Student: A tyrosine in a loop sits amid the site on our target, the GmrSD restriction endonucleases C-terminal domain-containing protein from Helicobacter pylori.

The target is: MGLADLKKLIPGKQFSQEKEHIIPINLLELDNEIEIQKLGFEDKKDLRAYIYTYGNLISLEKPLNSKGKDKDLYGKDEIYKSSEIPFNRCFDTKNFNKKALVKRNEEMEKWLINTFFKDFAAH

The starting 67-residue minibinder is: SALEELERLRAALKKKAVEVKRAIANGASKEEIERLKREGLQILRKIRKLLKYVPPEDAERIVRELA

Here is the predicted structure of the unmutated complex.
Amino acid sequence: MGLADLKKLIPGKQFSQEKEHIIPINLLELDNEIEIQKLGFEDKKDLRAYIYTYGNLISLEKPLNSKGKDKDLYGKDEIYKSSEIPFNRCFDTKNFNKKALVKRNEEMEKWLINTFFKDFAAH
Amino acid sequence: SALEELERLRAALKKKAVEVKRAIANGASKEEIERLKREGLQILRKIRKLLKYVPPEDAERIVRELA
Repeated sequence: MGLADLKKLIPGKQFSQEKEHIIPINLLELDNEIEIQKLGFEDKKDLRAYIYTYGNLISLEKPLNSKGKDKDLYGKDEIYKSSEIPFNRCFDTKNFNKKALVKRNEEMEKWLINTFFKDFAAH
Repeated sequence: SALEELERLRAALKKKAVEVKRAIANGASKEEIERLKREGLQILRKIRKLLKYVPPEDAERIVRELA
């Protein structure tokens, strides 16, 4: 039971999707301390503790994933608004931050546990 | 190492999923099923907390397999 099963829960679409980092990984590589702090992280070490967790991932169509790589959250919001996946268009991308990421980790954990066992109920 | 522990926890999560399926098939109580799900959730949370102690490549591989 992995990321491939997540695709089956996105309404109405079965097309090529990739996992996209909502907060871009390049913030770890550049002189971005003010940007990191605006997102609610103390520093790069704090950001590093969260940026590779599943709360920083969203499924996105492959062409849009390529366009959105390395963009800031305002640029990503524009990309996500063009997605055919309704969840992506409704995602509060511009306000995404550490608190939202932590909350998303918790929500995805509950969702993952429930979906691990959901298939048996359909029979 | 942290990576070895992560791999152990992934195996434990898979076993928990099988355990829940079997409990449901055997008519286990709602409370027993919920207890098993809470145990699975605790395993998943341990995995998440260990991700910062492994190289980025390994963290991304593990997370993409989960989510």

What meets that tyrosine?

Tutor: That is target Y54, met by binder L44 and R48 from helix 2, and V63 and L66 from helix 3. Every structure and binding outcome we discuss is computed rather than measured. Each round alters the parent, the best design so far.

Student: Binder K52 rests on target A49, and V63 on target T53, Y54 and L57. Any binding penalty from K52F with V63I?

Tutor: Yes, a large predicted penalty, so the parent stays. No reliable pose emerges, but either bulkier side chain might crowd the interface.

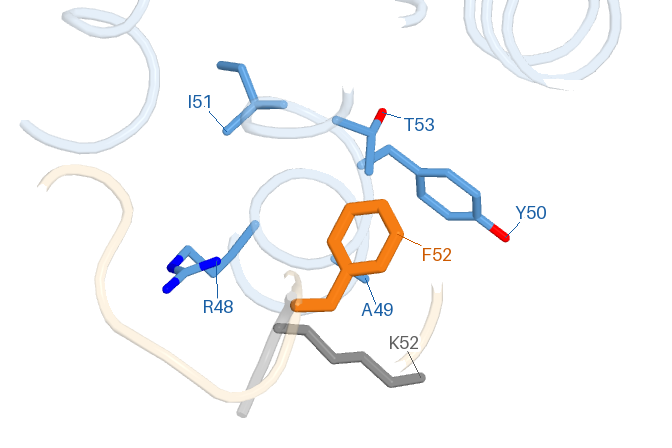
K52F overlaid on the parent's pose near target R48, A49 and T53, with the old side chain gray, the new orange and target residues blue. Here and below, any dashes link polar atoms that lie close in one sampled model; the description keeps to bonds found in a majority of the models.

Student: Helix 1's V20 touches target F117, while binder loop residue P55 grazes target R48. Is the V20F, P55D variant a weaker or stronger partner?

Tutor: Much weaker, the prediction suggests, and its placement is uncertain. Phenylalanine may crowd F117, or losing proline may loosen the loop.

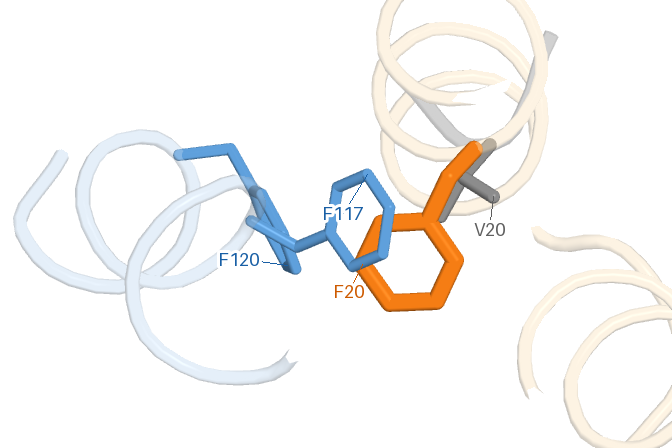
V20F overlaid on the parent's pose near target F117 and F120.

Student: In helix 3, P56 lies against target Y52, and L66 against target Y54. What happens with P56V and L66I?

Tutor: Predicted binding decreases sharply, leaving no dependable contacts to read. Both replacements branch near the backbone, which may unsettle the helix.

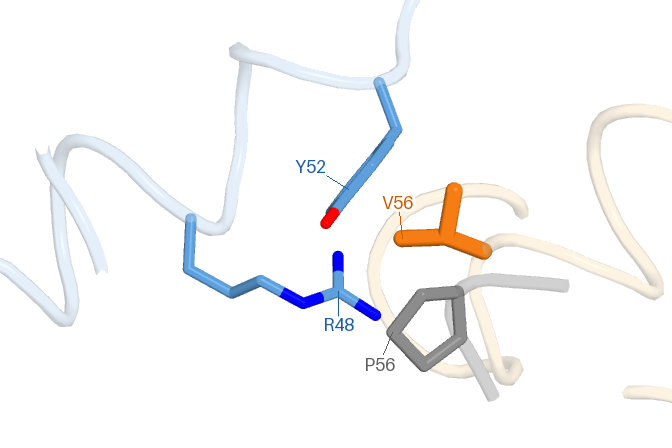
P56V overlaid on the parent's pose near target R48 and Y52.

Student: Binder R45 and R48 form salt bridges with target E109, the latter also touching target T53, Y54 and N105. Binder E65 skims target L3. Is binding gained or reduced with R45Y, R48H and E65F?

Tutor: Greatly reduced, as modelled. Losing positive charge beside E109 is a plausible cause.

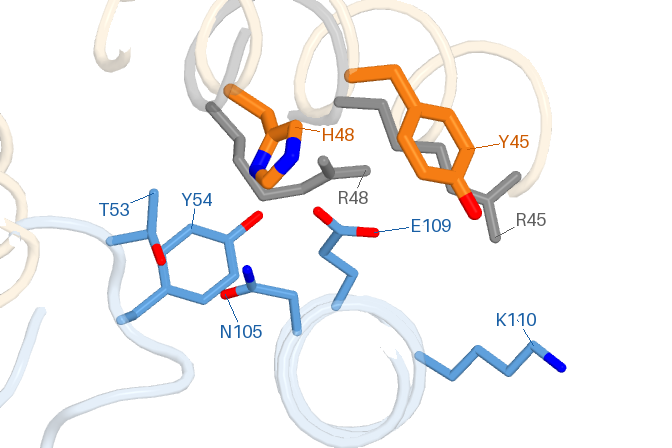
R48H and R45Y overlaid on the parent's pose near target Y54, N105 and E109.

Student: Binder L44 nestles among target Y54, E109, L112 and I113. Any penalty from L44F, together with R48T and E65P?

Tutor: Yes, a heavy one is predicted. Phenylalanine may overfill the space, threonine cannot make the salt bridge, and proline may break helix 3.

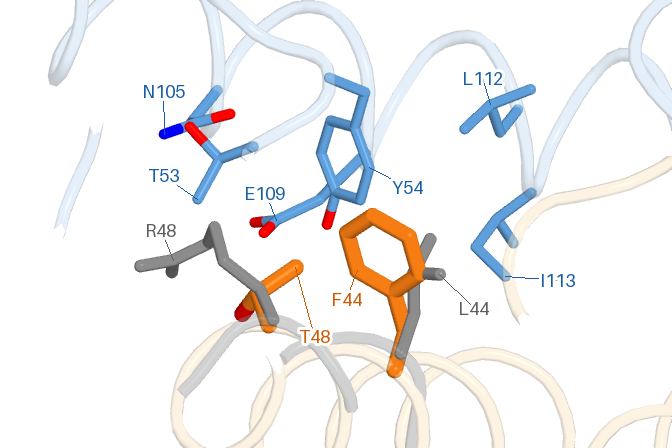
L44F and R48T overlaid on the parent's pose near target Y54, E109 and I113.

Student: Take that same leucine and R45, the partner of target E109. Is the L44I, R45D variant weaker or stronger?

Tutor: Weaker, by prediction, with no trustworthy pose. Aspartate may repel E109, and isoleucine may fit less well.

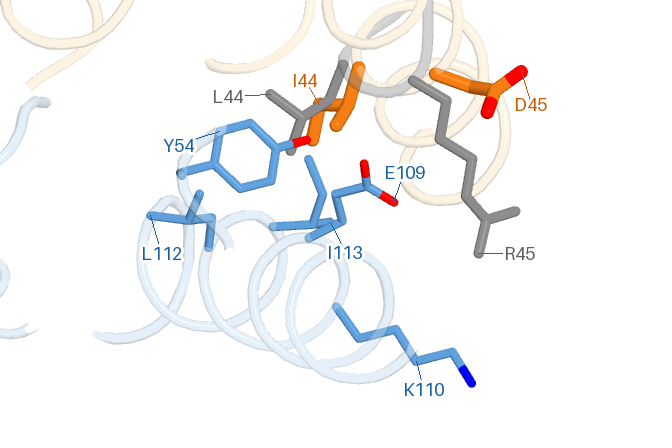
L44I and R45D overlaid on the parent's pose near target Y54, E109 and L112.

Student: Binder K16 brushes target F117, while P56, V63 and E65 lie by target Y52, Y54 and L3 respectively. What happens with K16E, P56L, V63L and E65K?

Tutor: Computed binding falls steeply. Helix 3 may no longer lie flush against the tyrosines, though no swap can be singled out.

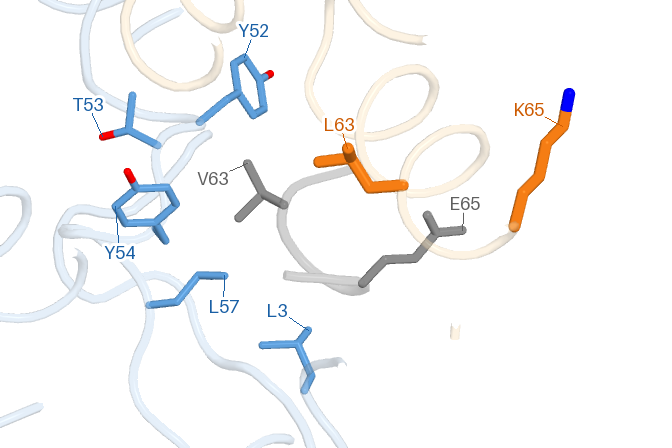
V63L and E65K overlaid on the parent's pose near target L3, Y54 and L57.

Student: Binder E60 hydrogen-bonds to target H21 and leans on Y52. Is binding gained or reduced with E60Q, plus L66V beside target Y54?

Tutor: Reduced, in the prediction. Neutral glutamine may pair less well with the histidine, and valine may fall short of Y54.

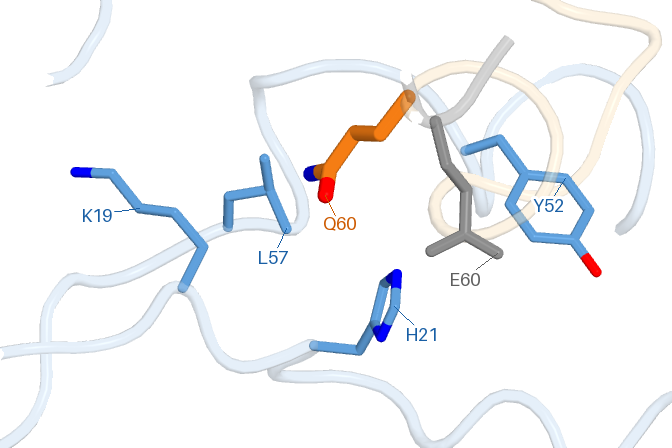
E60Q overlaid on the parent's pose near target H21 and Y52.

Student: Binder L13 grazes target F116, I24 lacks a lasting contact, and V63 and L66 flank target Y54. Any penalty from L13I, I24A, V63I and L66A?

Tutor: Yes, a large computed one. The pose is unresolved, but the alanines may remove useful nonpolar packing, on Y54 or within the binder.

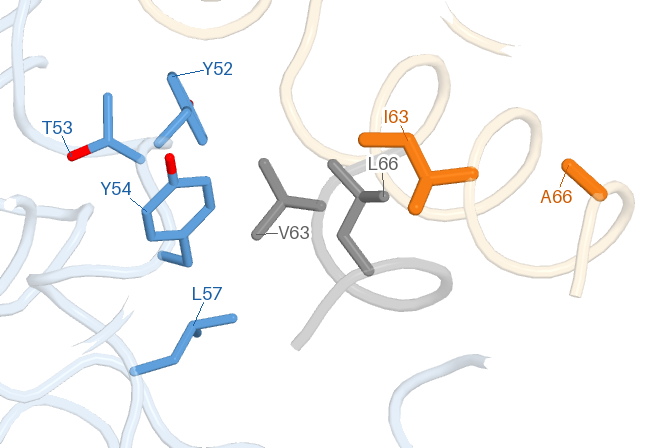
V63I and L66A overlaid on the parent's pose near target T53, Y54 and L57.

Student: Binder L41 shares target E109 and I113 with its neighbour L44. Is the L41V, L44V variant weaker or stronger?

Tutor: Far weaker, as predicted. Valine is shorter and less suited to helices, so helix 2 probably covers I113 poorly.

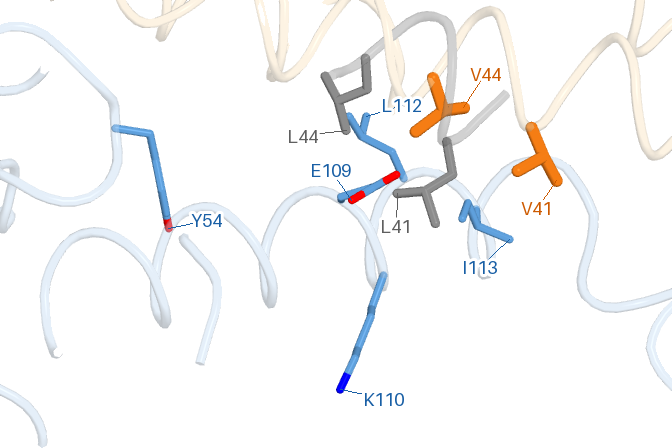
L44V and L41V near target Y54, E109, L112 and I113.

Student: The binder's terminal A67 just reaches target K19, Y54 and M108. What happens with A67I, plus L44R in the hollow by target L112?

Tutor: Expected binding drops greatly. Burying a charge there is probably costly, even with target E109 nearby.

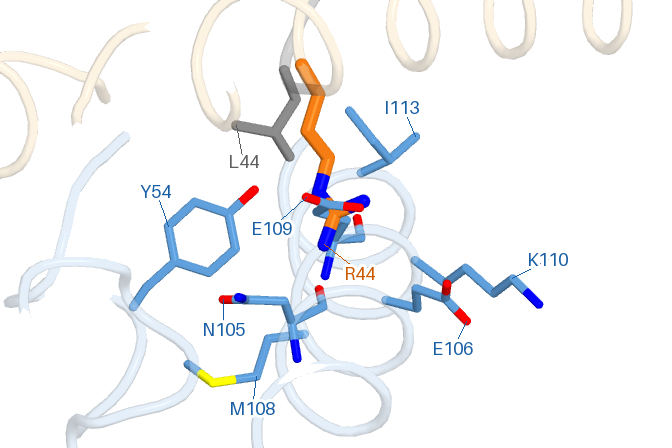
L44R overlaid on the parent's pose near target Y54, E109 and I113.

Student: Binder L13 and G40 skim target F116 and I113 respectively, R45 pairs with target E109, and L66 meets target Y54. Is binding gained or reduced with L13W, G40K, R45M and L66M?

Tutor: Severely reduced, computationally. Methionine cannot keep the salt bridge, and tryptophan or lysine may lack room.

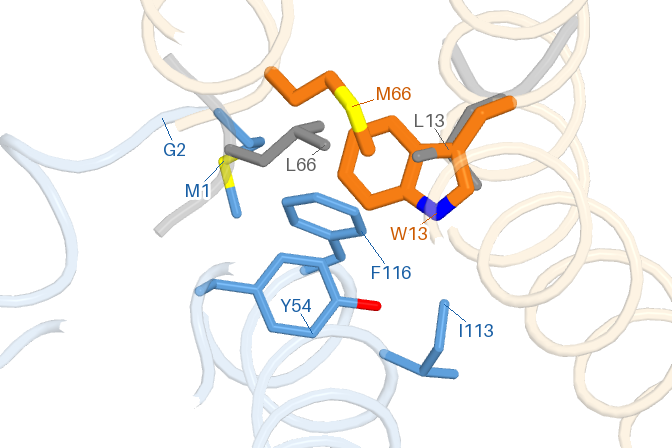
L66M and L13W overlaid on the parent's pose near target Y54, I113 and F116.

Student: Binder K37 lies across target I113 and F117, and L51 touches target T53. Any penalty from K37Q and L51K, with K16R by target F117 and L41F by target I113?

Tutor: Yes, a steep predicted penalty, so the starting design is still the parent. Disturbed packing along helix 2 could explain it.

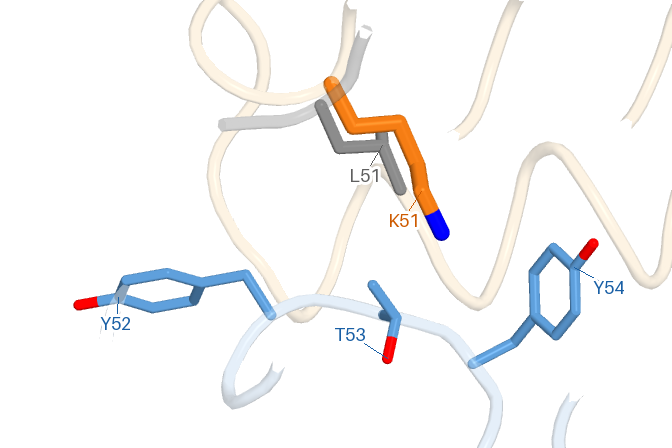
L51K overlaid on the parent's pose near target Y52, T53 and Y54.

Student: Binder V20 sits on target F117, while I24 and I33 make no persistent target contact. Is the V20S, I24K, I33L variant weaker or stronger?

Tutor: Much stronger, it appears from the prediction, and it becomes the parent. Binder S20 still meets F117, K24 grazes target K118, and L33 has no regular contact. Smaller serine may give F117 room, but these contacts don't explain so large a gain.

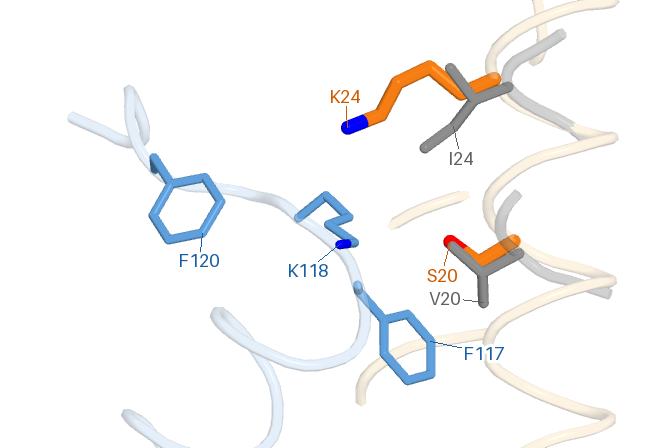
V20S and I24K near target F117, K118 and F120.

Student: Binder K37 now also hydrogen-bonds to target N114 and forms a salt bridge with D119. Binder A17 touches target F117, and L41 target E109 and I113. What happens with A17V, K37M and L41W?

Tutor: Modelled binding decreases sharply, and the parent stands. Methionine gives up lysine's polar interactions, while the other swaps may add too much bulk.

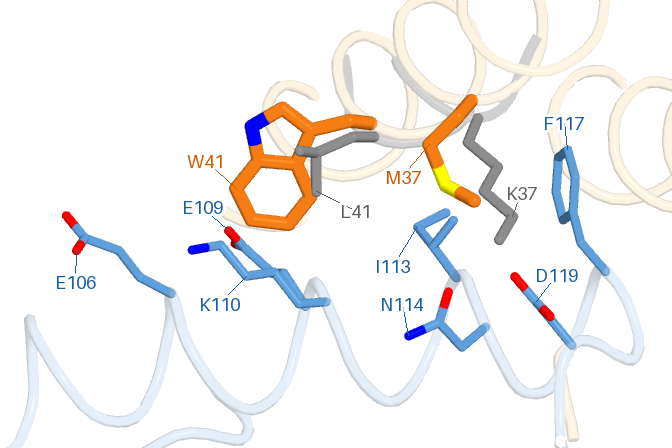
K37M and L41W overlaid on the parent's pose near target I113, N114 and D119.

Student: Binder V18 has no consistent target contact, and K24 only brushes target K118. Is binding gained or reduced with V18A and K24Q?

Tutor: Gained, by prediction, and both carry forward. Binder Q24 hydrogen-bonds to the backbone of target K118 and rests against D119. Binder L13 also picks up target F117, and R64 regains a hydrogen bond to target K19's backbone. A neutral amide may suit this spot, though V18A could contribute indirectly.

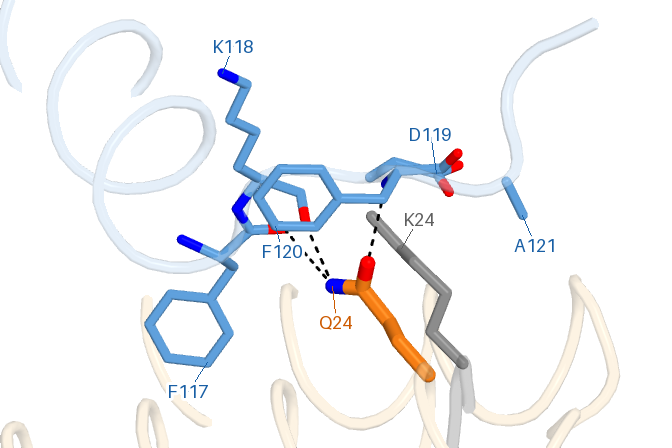
K24Q near target F117, K118 and D119.

Student: Binder L13 and Q24 hold those new contacts, and E60 still meets target H21 and Y52. Any penalty from L13A, Q24R and E60F?

Tutor: Yes, a large one is expected, so none is kept. Phenylalanine cannot make the hydrogen bond to H21, and alanine may not reach target F117.

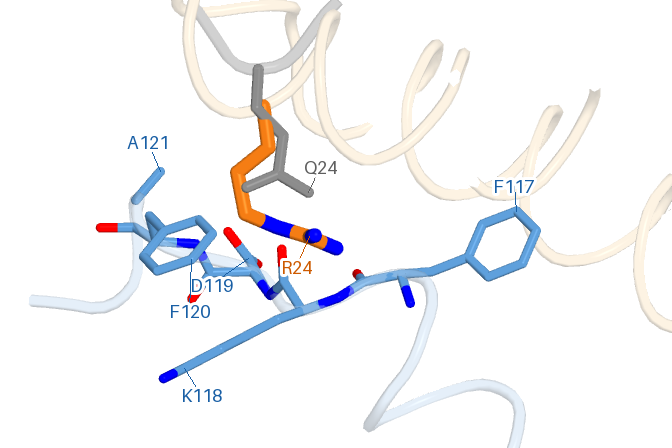
Q24R overlaid on the parent's pose near target K118 and D119.

Student: Binder R10 has no stable target contact, Q24 holds target K118 and D119, L33 skims target D119, and V63 covers target T53, Y54 and L57. Is the R10M, Q24K, L33I, V63T variant weaker or stronger?

Tutor: Stronger, as modelled, making it the parent. Binder K24 gives up the hydrogen bond but joins I33 against target F117. T63 keeps target T53 and Y54 without L57, and M10 finds no steady partner. Binder A17 gains target F116 and A59 gains target Y52, while L13 and K16 leave F117. The binder may be settling differently, so this doesn't show that lysine beats glutamine at 24.

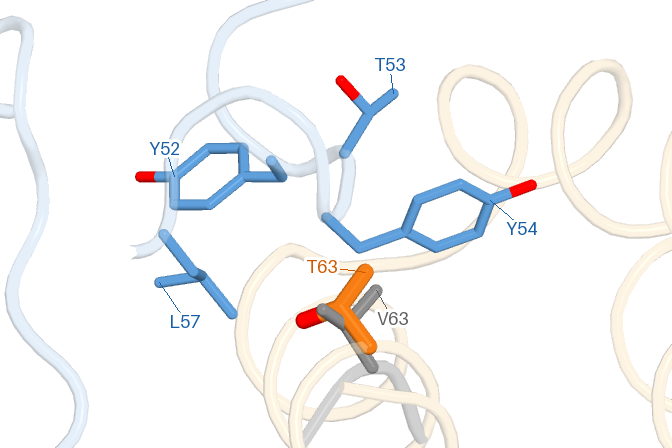
V63T near target Y52, T53, Y54 and L57.

Student: Binder G40 lightly touches target I113, and A59 sits against target Y52. What happens with G40L and A59I?

Tutor: Predicted binding falls greatly, and the parent stays. No convincing pose emerges, perhaps because small residues here let the helices approach closely.

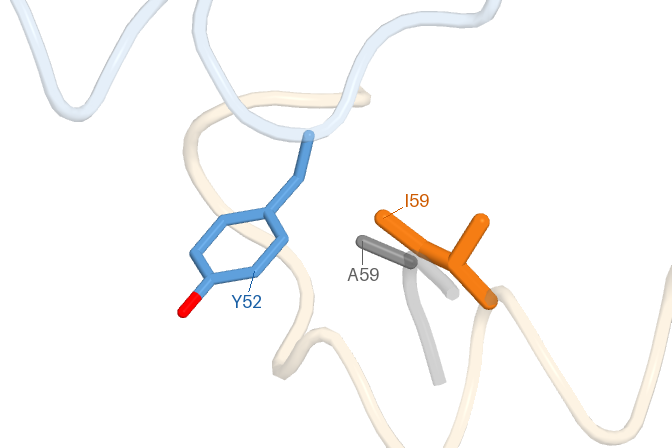
A59I overlaid on the parent's pose near target Y52.

Student: Which design is best overall?

Tutor: The one from round 18, with a confidently modelled interface and far better predicted binding than the start. It carries R10M, V18A, V20S, I24K and V63T, with position 33 back to isoleucine.

Its sequence is: SALEELERLMAALKKKAAESKRAKANGASKEEIERLKREGLQILRKIRKLLKYVPPEDAERITRELA

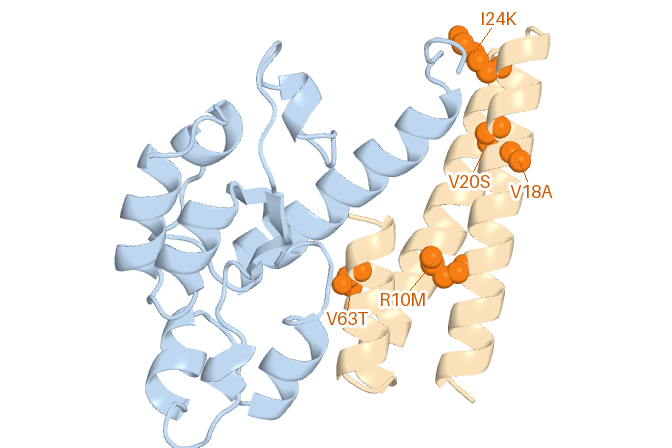
The final complex, with the target pale blue, the binder pale orange and side chains that differ from the start as orange spheres.

Student: So what does this target want from a binder?

Tutor: The swaps come in groups, so single-position lessons are inferences. On helix 2, the predictions favor leucines at 41 and 44 against target I113, arginines at 45 and 48 for target E109, and lysine at 37 reaching target N114. On helix 3, they favor glutamate at 60 for target H21, P56 and a small A59 against target Y52, and compact T63 with L66 against target Y54. Around target F116 and F117, they favor small side chains at binder 17 and 20, with lysine or glutamine at 24.

They argue against removing those charged partners, reshaping or charging the central leucines, and adding bulk at binder 17, 20, 40, 59 or 63.